# Side-chain recognition between a minibinder and O13629

The target is the protein with UniProt accession O13629.

Target sequence: MLEAVTNPKSSLATFSKQLNGLLQAKVVVCKSVNPYFNLALENYLYENSTAKHCLLLYTNSPSVIIGRNQNPWVEANVKLCRDNFVNIIRRKSGGGTVFHDFGNLNYSVLMNREEFSHTENASIMIQALRNLGVHARLNQRHDIVLAQSQRKISGSAYKISRNRCYHHGTMLLNSDLEGVREYLRSPSTGILSKGVSSTRSPVSNTKLLKAEFIKQVISCFLLHKSHSTTTKPLSKPRASSKRLYDIEPKSVITLEQNDLLGVPSILKAVNELQSWEWTFGQTPSFKQHLESTELSVSMDISVVHGRLEKVIFSTPNATLEHELSSIPWTGLCYESGFANTFLISGIHSKEAISILKWISDSI

Starting binder sequence: DPEEKAWELAEKAFELFRKGDFDEAVRMLQDAIQTARDIGDKEMQAVALSALGLAYERLGDLQRAMDYLEQAIRVAEQTNDERLIELIKYALEWVKKEQ

In silico complex, binder last:
Amino acid sequence: MLEAVTNPKSSLATFSKQLNGLLQAKVVVCKSVNPYFNLALENYLYENSTAKHCLLLYTNSPSVIIGRNQNPWVEANVKLCRDNFVNIIRRKSGGGTVFHDFGNLNYSVLMNREEFSHTENASIMIQALRNLGVHARLNQRHDIVLAQSQRKISGSAYKISRNRCYHHGTMLLNSDLEGVREYLRSPSTGILSKGVSSTRSPVSNTKLLKAEFIKQVISCFLLHKSHSTTTKPLSKPRASSKRLYDIEPKSVITLEQNDLLGVPSILKAVNELQSWEWTFGQTPSFKQHLESTELSVSMDISVVHGRLEKVIFSTPNATLEHELSSIPWTGLCYESGFANTFLISGIHSKEAISILKWISDSI
Amino acid sequence: DPEEKAWELAEKAFELFRKGDFDEAVRMLQDAIQTARDIGDKEMQAVALSALGLAYERLGDLQRAMDYLEQAIRVAEQTNDERLIELIKYALEWVKKEQ
């Protein structure tokens, strides 16, 4: 098959120039709605951008985004998300769980560690909002809230390393705030988790048009990162208008996912973010206690790296307790329906079958 | 021994499935289904088809999951194992919950 190799030198040179432009860009607007690609792109720019400050703007298709150290079974209805094609993604930054949809805009400012400020990027967002008639302020938790109602319109999180950091957040424009609650309502009971818990705040939409908000954010960001505009222009025309820097590189670029399909580190990051081992396997160890009064049984589960470590049953029926304990629980993925294969493949009393169905319905 | 080999394939596939290796479990279950057909073991064929349906549910292919579970029911109905038929029907309804 003659594919990308038909004209490899021309294709490689074009791709290399595009990639270099991306790494020097002050603003990147990504048109992809793929949350795995968008988070991978954020991390790629975090690691490789040469701009002093880089603003990344993107929107995700319906997704539940959990923080680095959160428990997805506490923070979300995992089965409902899977059944409705709502992504569950563990991000690389800390903090709580959020829902993204087409009605919010995500922003990320990538910068050197020494330039990190909890408030600087929020003030840029607040100015953009003010320019569009939305009066907002930063609260004590570093959320952006509407001045009148105090309802949250933007939350943020940070990733800070030795040399680089990013400050990223959501801006609620026209999100389905009532429709999202079912995805963030965990049906799980009895979980004892050391993972970071989300703090829910009352939220509101700004009702701004996304295109208008993007324009204002870009304008405010670029103005903020420039020197004073009140100074009279001091530069005089140079004799040569043909110097290389007279052909300014684009400071704002628009990107689509297909533009970066050839970047191996982005593809690797996408695959990692999509993996069960990252999203669920990185969950802090937890325990769960389940009881059925109707079946006169209780079940205690220990979960490590998203897999069953230990399962203990308690019931007055010692024969049944032994039967259930003989099932090889250790090493199974902690997932909805994990007991179903034992229902089908094993020898079971009627009582054990009832308990296996109860487990399938409870997790 | 063909019958013993078929059950060994099925046991390996269930182990892979329970560990979360769904893609590999699918491949082994397809082999187990064919082996069960070759030896005429309807009970094993239904069990392996059911596991294949559950593996596709975990892979996010609900249409294939339901199709294989429905096939499993039809094969199980050719046996005298009414408990197996009931359990496969339960699994099908479990897969159908809330779309």

All structures and binding effects described here are computed, and only experiments could confirm them.

## The surface around target Thr341 and Ile344

The first mutant of the binder has leucine in place of both Phe17 and Ser50, and phenylalanine in place of Leu87. It is predicted to bind worse than the starting design, which remains the reference, the best design so far on which each mutant is built. In the reference, Phe17 rests against target Thr341, Ser50 against target Ile344 and Leu87 against target Leu343. The mutant cannot be placed reliably on the target. Extra bulk at positions 50 and 87 may crowd this target helix, but the three effects cannot be separated.

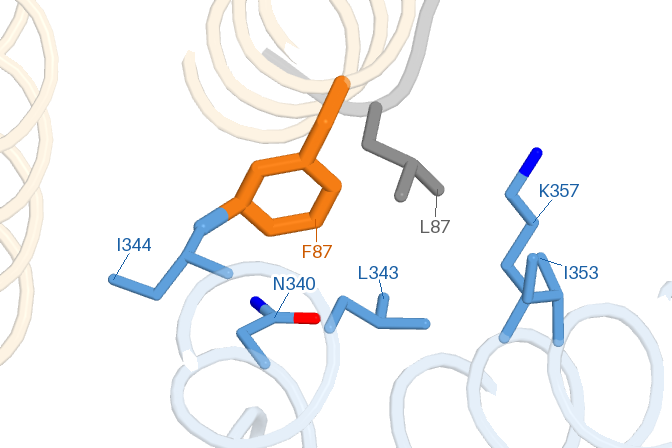
Phenylalanine (new, orange) in place of Leu87 (old, gray), with target Asn340, Leu343, Ile344, Ile353 and Lys357 in blue. Only one of the repeated predictions is pictured each time, with dashes for its possible hydrogen bonds; the text goes by what most predictions agree on, which may be fewer bonds.

With tyrosine in place of Glu11, methionine in place of Phe17 and alanine in place of Ser50, predicted binding is about the same. Position 11 makes no lasting contact in either form, methionine takes over the packing against target Thr341, and alanine only grazes target Ile344. Binder Arg18 trades some contacts for others, while binder Arg83 loses a hydrogen bond to the backbone of target His348. The reference stands.

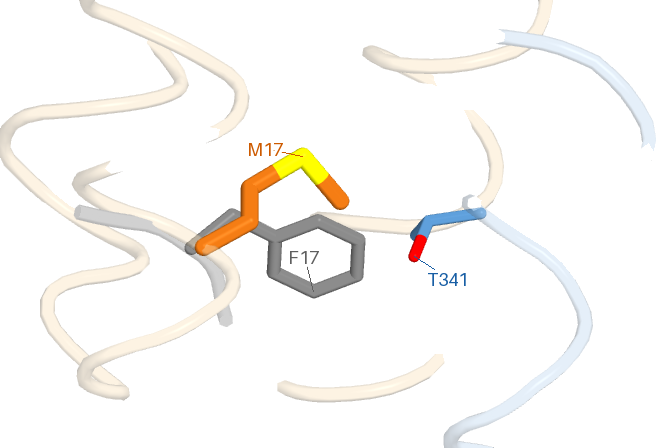
Methionine in place of Phe17, with target Thr341.

A mutant combining methionine in place of Phe17 with phenylalanine in place of Leu84 is predicted to bind better, and becomes the reference. The ring of Phe84 lies against target Ile344, which leucine hardly reaches. Met17 meets target Thr341 only lightly, but binder Leu54 now settles against that threonine. Fuller burial of these nonpolar groups is a plausible explanation, although neither substitution is tested alone.

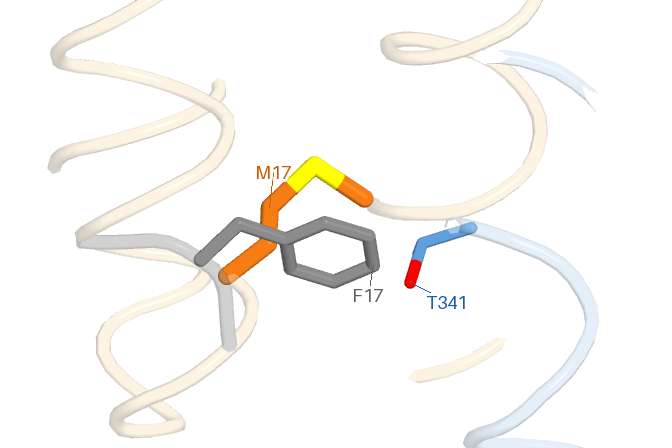
Methionine in place of Phe17, shown with target Thr341.

## The polar flank at target Lys79, Arg82 and Glu335

Leucine in place of Met17, tryptophan in place of Arg58 and leucine in place of Phe84 give a mutant that is predicted to bind far worse, and it is set aside. In the reference, Arg58 lies along target Glu335 and forms a salt bridge with it, which a bulky, neutral indole cannot do. The ring that covers target Ile344 also disappears. With no dependable model of the new complex, the cause of the loss remains uncertain.

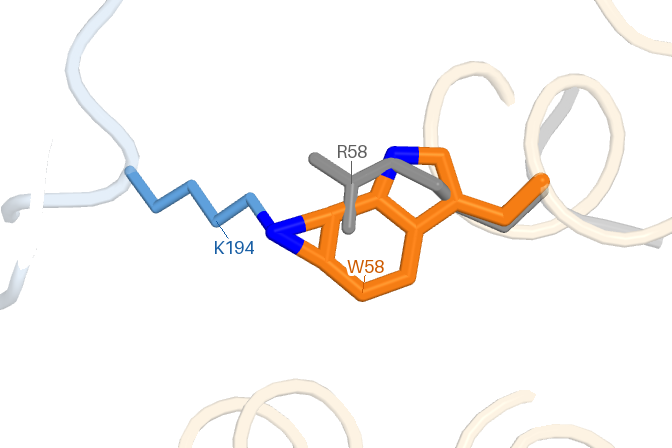
Tryptophan in place of Arg58, with target Lys194 and the old binder superimposed on the new pose.

The next mutant carries methionine in place of Arg18, leucine in place of Trp94 and aspartate in place of Glu98. It is predicted to bind far worse, leaving the reference unchanged. Arg18 normally leans on target Leu332 and Phe342. Trp94 spreads across target Lys79, Ser336, Gly337 and Ser360, and hydrogen-bonds to the backbone of that last serine, while Glu98 also touches target Lys79. No trustworthy binding geometry emerges for the mutant. Leucine has neither the breadth nor the hydrogen-bond donor of tryptophan, making position 94 a likely but unproven contributor.

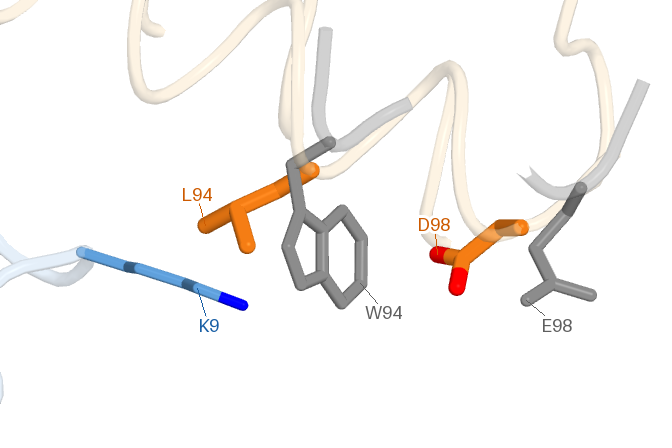
Leucine in place of Trp94 and aspartate in place of Glu98, with target Lys9 and the old binder overlaid on the new pose.

Glutamine in place of both Glu57 and Glu98, tyrosine in place of Arg58 and isoleucine in place of Leu87 make predicted binding worse, and none is kept. Glu57 forms salt bridges with target Lys79 and Arg82, whereas Gln57 merely brushes the arginine. Tyr58 exchanges the salt bridge to target Glu335 for a hydrogen bond to the backbone of target Gly337. Positions 87 and 98 keep their packing partners, but binder Leu54 loses its hold on target Thr341 and Ile344. These losses may outweigh both a new salt bridge from binder Glu86 to target Lys357 and any relief of repulsion near target Asp83.

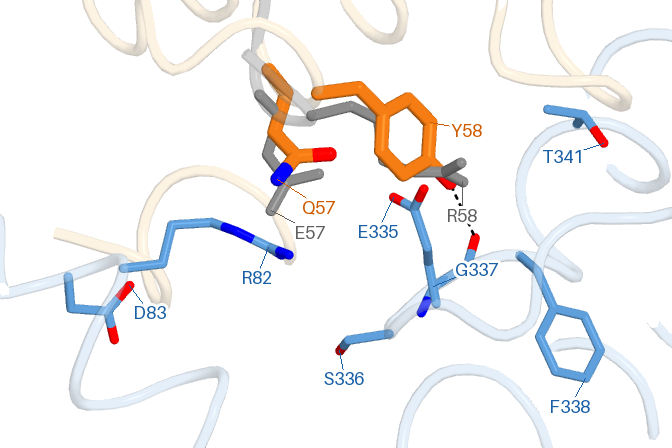
Tyrosine in place of Arg58 and glutamine in place of Glu57, with target residues including Arg82, Asp83, Glu335 and Gly337.

## The helix face at target Asn340, Leu343 and Ile344

With arginine in place of Trp7, leucine in place of both Ala10 and Phe84, and valine in place of Ala91, the mutant is predicted to bind far better. All four substitutions enter the reference. Val91 lightly touches target Asn340, Leu343 and Ile344, where alanine has no consistent contact. Positions 7 and 10 make no steady contact before or after, and Leu84 gives up the packing against target Ile344. The contacts do not explain so large a gain; changes within the binder's own fold might contribute.

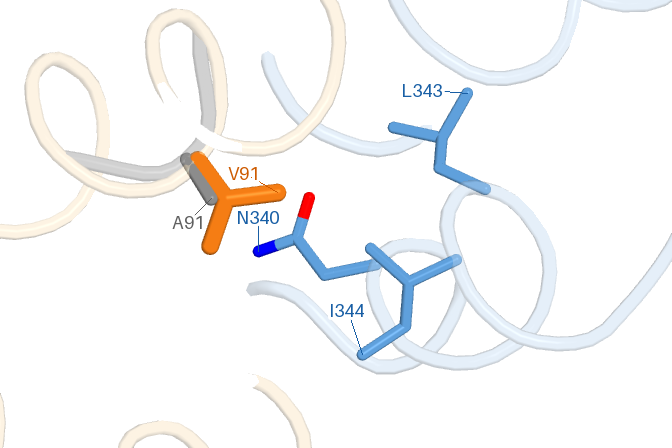
Valine in place of Ala91, with target Asn340, Leu343 and Ile344.

Alanine in place of Ser50, tyrosine in place of Arg58 and leucine in place of Val91 leave predicted binding essentially level, so the reference stays. The longer Leu91 sits against target Asn340 and Ile344, while binder Ala50 and Leu54 recede from that isoleucine. Tyr58 again gives up the salt bridge and bonds to the backbone of target Gly337. Gains and losses may cancel.

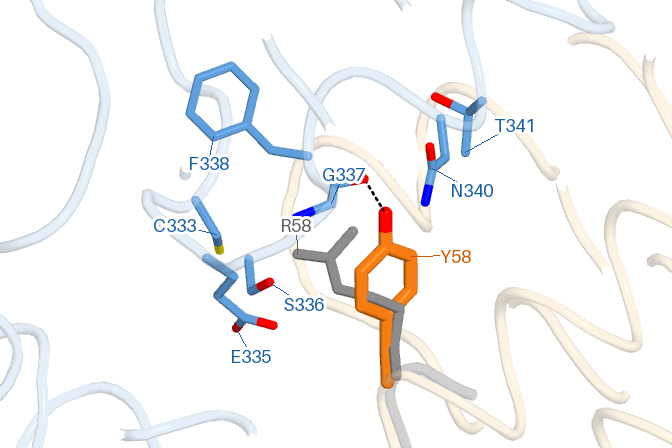
Tyrosine in place of Arg58, with target residues including Glu335, Gly337, Asn340 and Thr341.

Another mutant has glutamine in place of Lys19, tyrosine in place of Phe22, alanine in place of Ser50 and leucine in place of Val91. It is predicted to bind slightly better and takes over as the reference. Leu91 again meets target Asn340 and Ile344 as Ala50 draws back. The hydroxyl that tyrosine adds at position 22 allows a hydrogen bond to target Glu335, and the retained Arg58 gains one to the backbone of target Ser336. Position 19 keeps its backbone bond to target Arg307. The richer polar network may account for the small advantage, though no substitution is isolated.

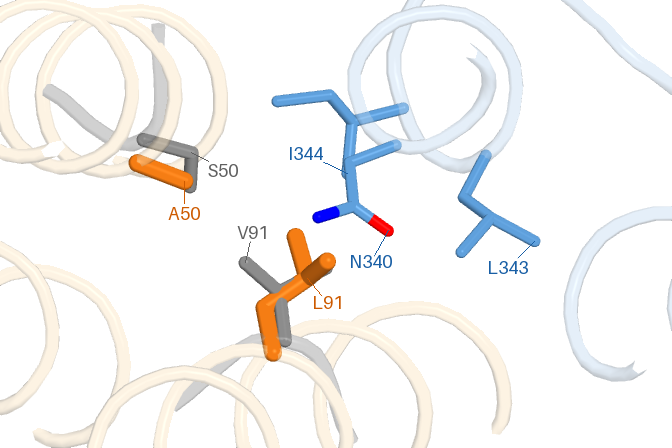
Leucine in place of Val91 and alanine in place of Ser50, with target Asn340, Leu343 and Ile344.

## Target Arg307 and the stretch from Pro328 to Phe342

Methionine in place of Arg18, lysine in place of Gln19 and phenylalanine in place of Tyr22 make little difference to predicted binding and are not carried forward. Met18 preserves the contacts with target Leu332 and Phe342, though not Pro328, and Phe22 cannot hydrogen-bond to target Glu335. Arginine therefore seems to serve mainly through its hydrocarbon stem. This tolerance also suggests that the earlier loss with Met18 owes more to positions 94 or 98.

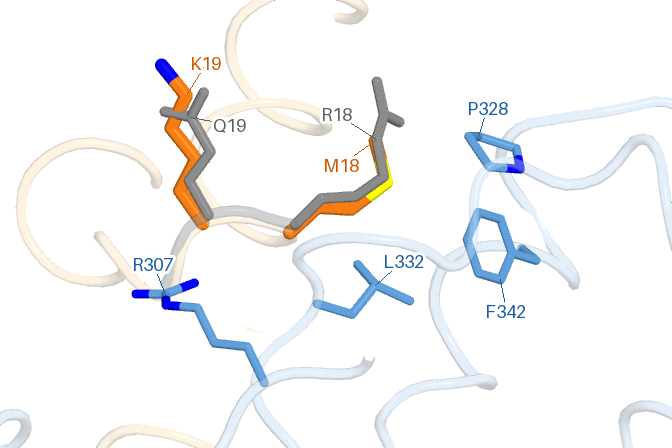
Methionine in place of Arg18 and lysine in place of Gln19, with target Arg307, Pro328, Leu332 and Phe342.

Given arginine in place of Glu15 and glutamate in place of Gln19, the mutant is predicted to bind about as well as the reference, which is retained. Position 15 has no regular partner in either form. Position 19 bonds to target Arg307 through its main chain, which probably explains why lysine, glutamine and glutamate all preserve the contact despite their different charges.

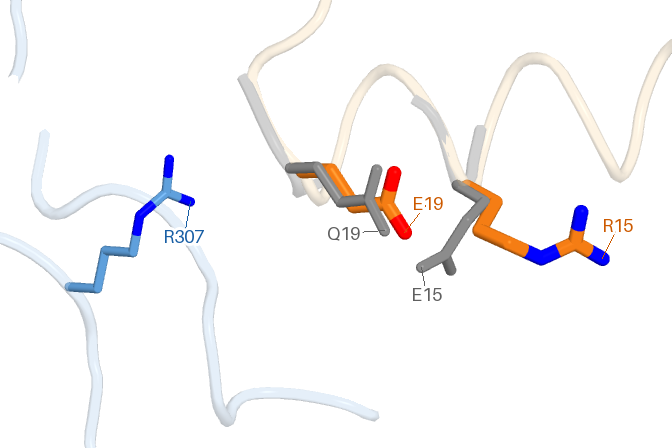
Glutamate in place of Gln19 and arginine in place of Glu15, with target Arg307.

Tyrosine in place of Arg58, as a single substitution, leaves predicted binding much as it is and is not adopted. The salt bridge to target Glu335 and the bond to target Ser336 vanish, but so does a positive charge close to target Arg82. The ring lies against target Glu335 and Thr341, and the tyrosine hydrogen-bonds to the backbone of target Gly337. In this setting the salt bridge appears replaceable, so its loss alone is unlikely to explain the earlier setbacks involving position 58.

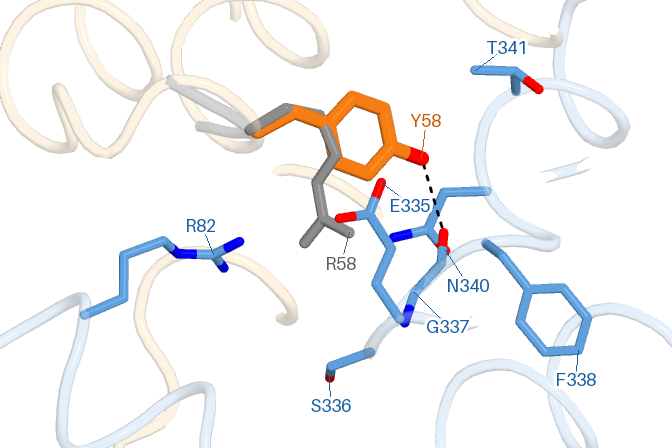
Tyrosine in place of Arg58, with target residues including Arg82, Glu335, Ser336, Gly337 and Thr341.

A mutant with tryptophan in place of Arg18, lysine in place of Gln19 and phenylalanine in place of Tyr22 is predicted to bind comparably, and the reference holds. Trp18 covers target Leu332 and Phe342 and adds a hydrogen bond to target Thr341, while position 22 loses its bond to target Glu335. The patch facing position 18 apparently accepts nonpolar surfaces of quite different shapes.

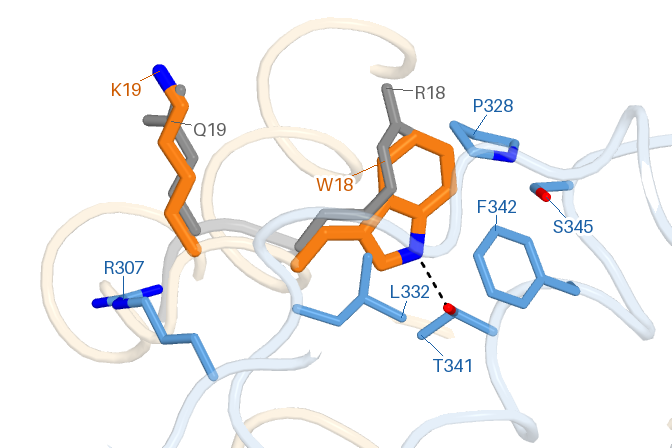
Tryptophan in place of Arg18 and lysine in place of Gln19, with target residues including Arg307, Leu332, Thr341 and Phe342.

With lysine in place of Gln19, phenylalanine in place of Tyr22 and phenylalanine in place of Leu54, the mutant is predicted to bind worse and is dropped. Phe54 contacts target Asn340 and Thr341 just as leucine does, yet binder Met17, Leu62 and Trp94 lose contact with target Thr341, Asp83 and Lys79, respectively. Because the same substitutions at 19 and 22 occur in two neutral mutants, suspicion falls on the larger ring at 54, which may prop the surfaces apart.

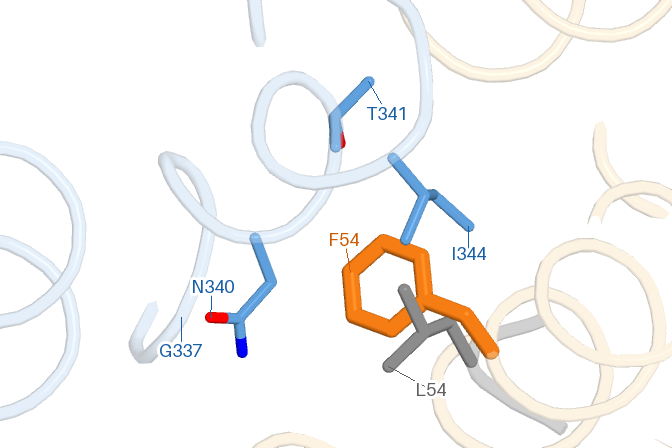
Phenylalanine in place of Leu54, with target Gly337, Asn340, Thr341 and Ile344.

## The interface as a whole

The best design is the reference carrying Arg7, Leu10, Met17, Gln19, Tyr22, Ala50 and Leu91. It is predicted to bind far better than the starting design, and its interface is modelled with confidence.

Final binder sequence: DPEEKARELLEKAFELMRQGDYDEAVRMLQDAIQTARDIGDKEMQAVALAALGLAYERLGDLQRAMDYLEQAIRVAEQTNDERLIELIKYLLEWVKKEQ

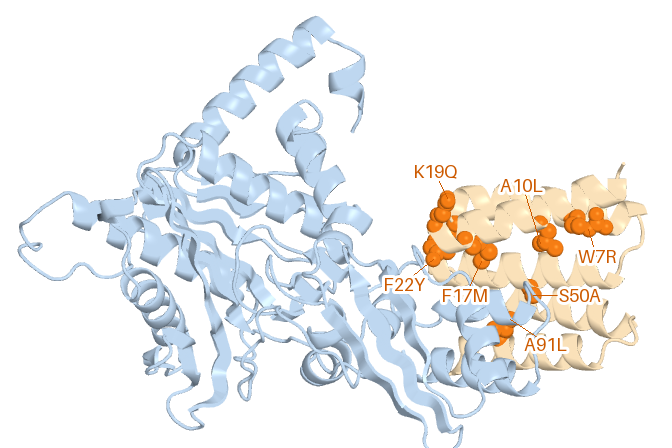
The whole final complex, with the target pale blue, the binder pale orange and side chains that differ from the start as orange spheres.

The predictions favor moderately sized nonpolar side chains against the target helix from Asn340 to Ile344: Met17, Leu54, Leu87 and valine or leucine at 91, with a small residue at 50. Binder Phe14, Tyr90 and Trp94 add broad aromatic contacts, the last two also forming hydrogen bonds, although positions 14 and 90 are never varied.

On the polar flank, they favor Glu57 opposite target Lys79 and Arg82, and arginine or tyrosine at 58 beside target Glu335, where Tyr22 supplies an apparently optional hydrogen bond. Position 18 accepts arginine, methionine or tryptophan over target Leu332 and Phe342, and position 19 tolerates either charge.

They disfavor extra bulk at 54 and, on evidence that likewise comes from combined substitutions, leucine at 17 or 50, phenylalanine at 87, tryptophan at 58, removal of the charge at 57, and shortening Trp94 and Glu98 together.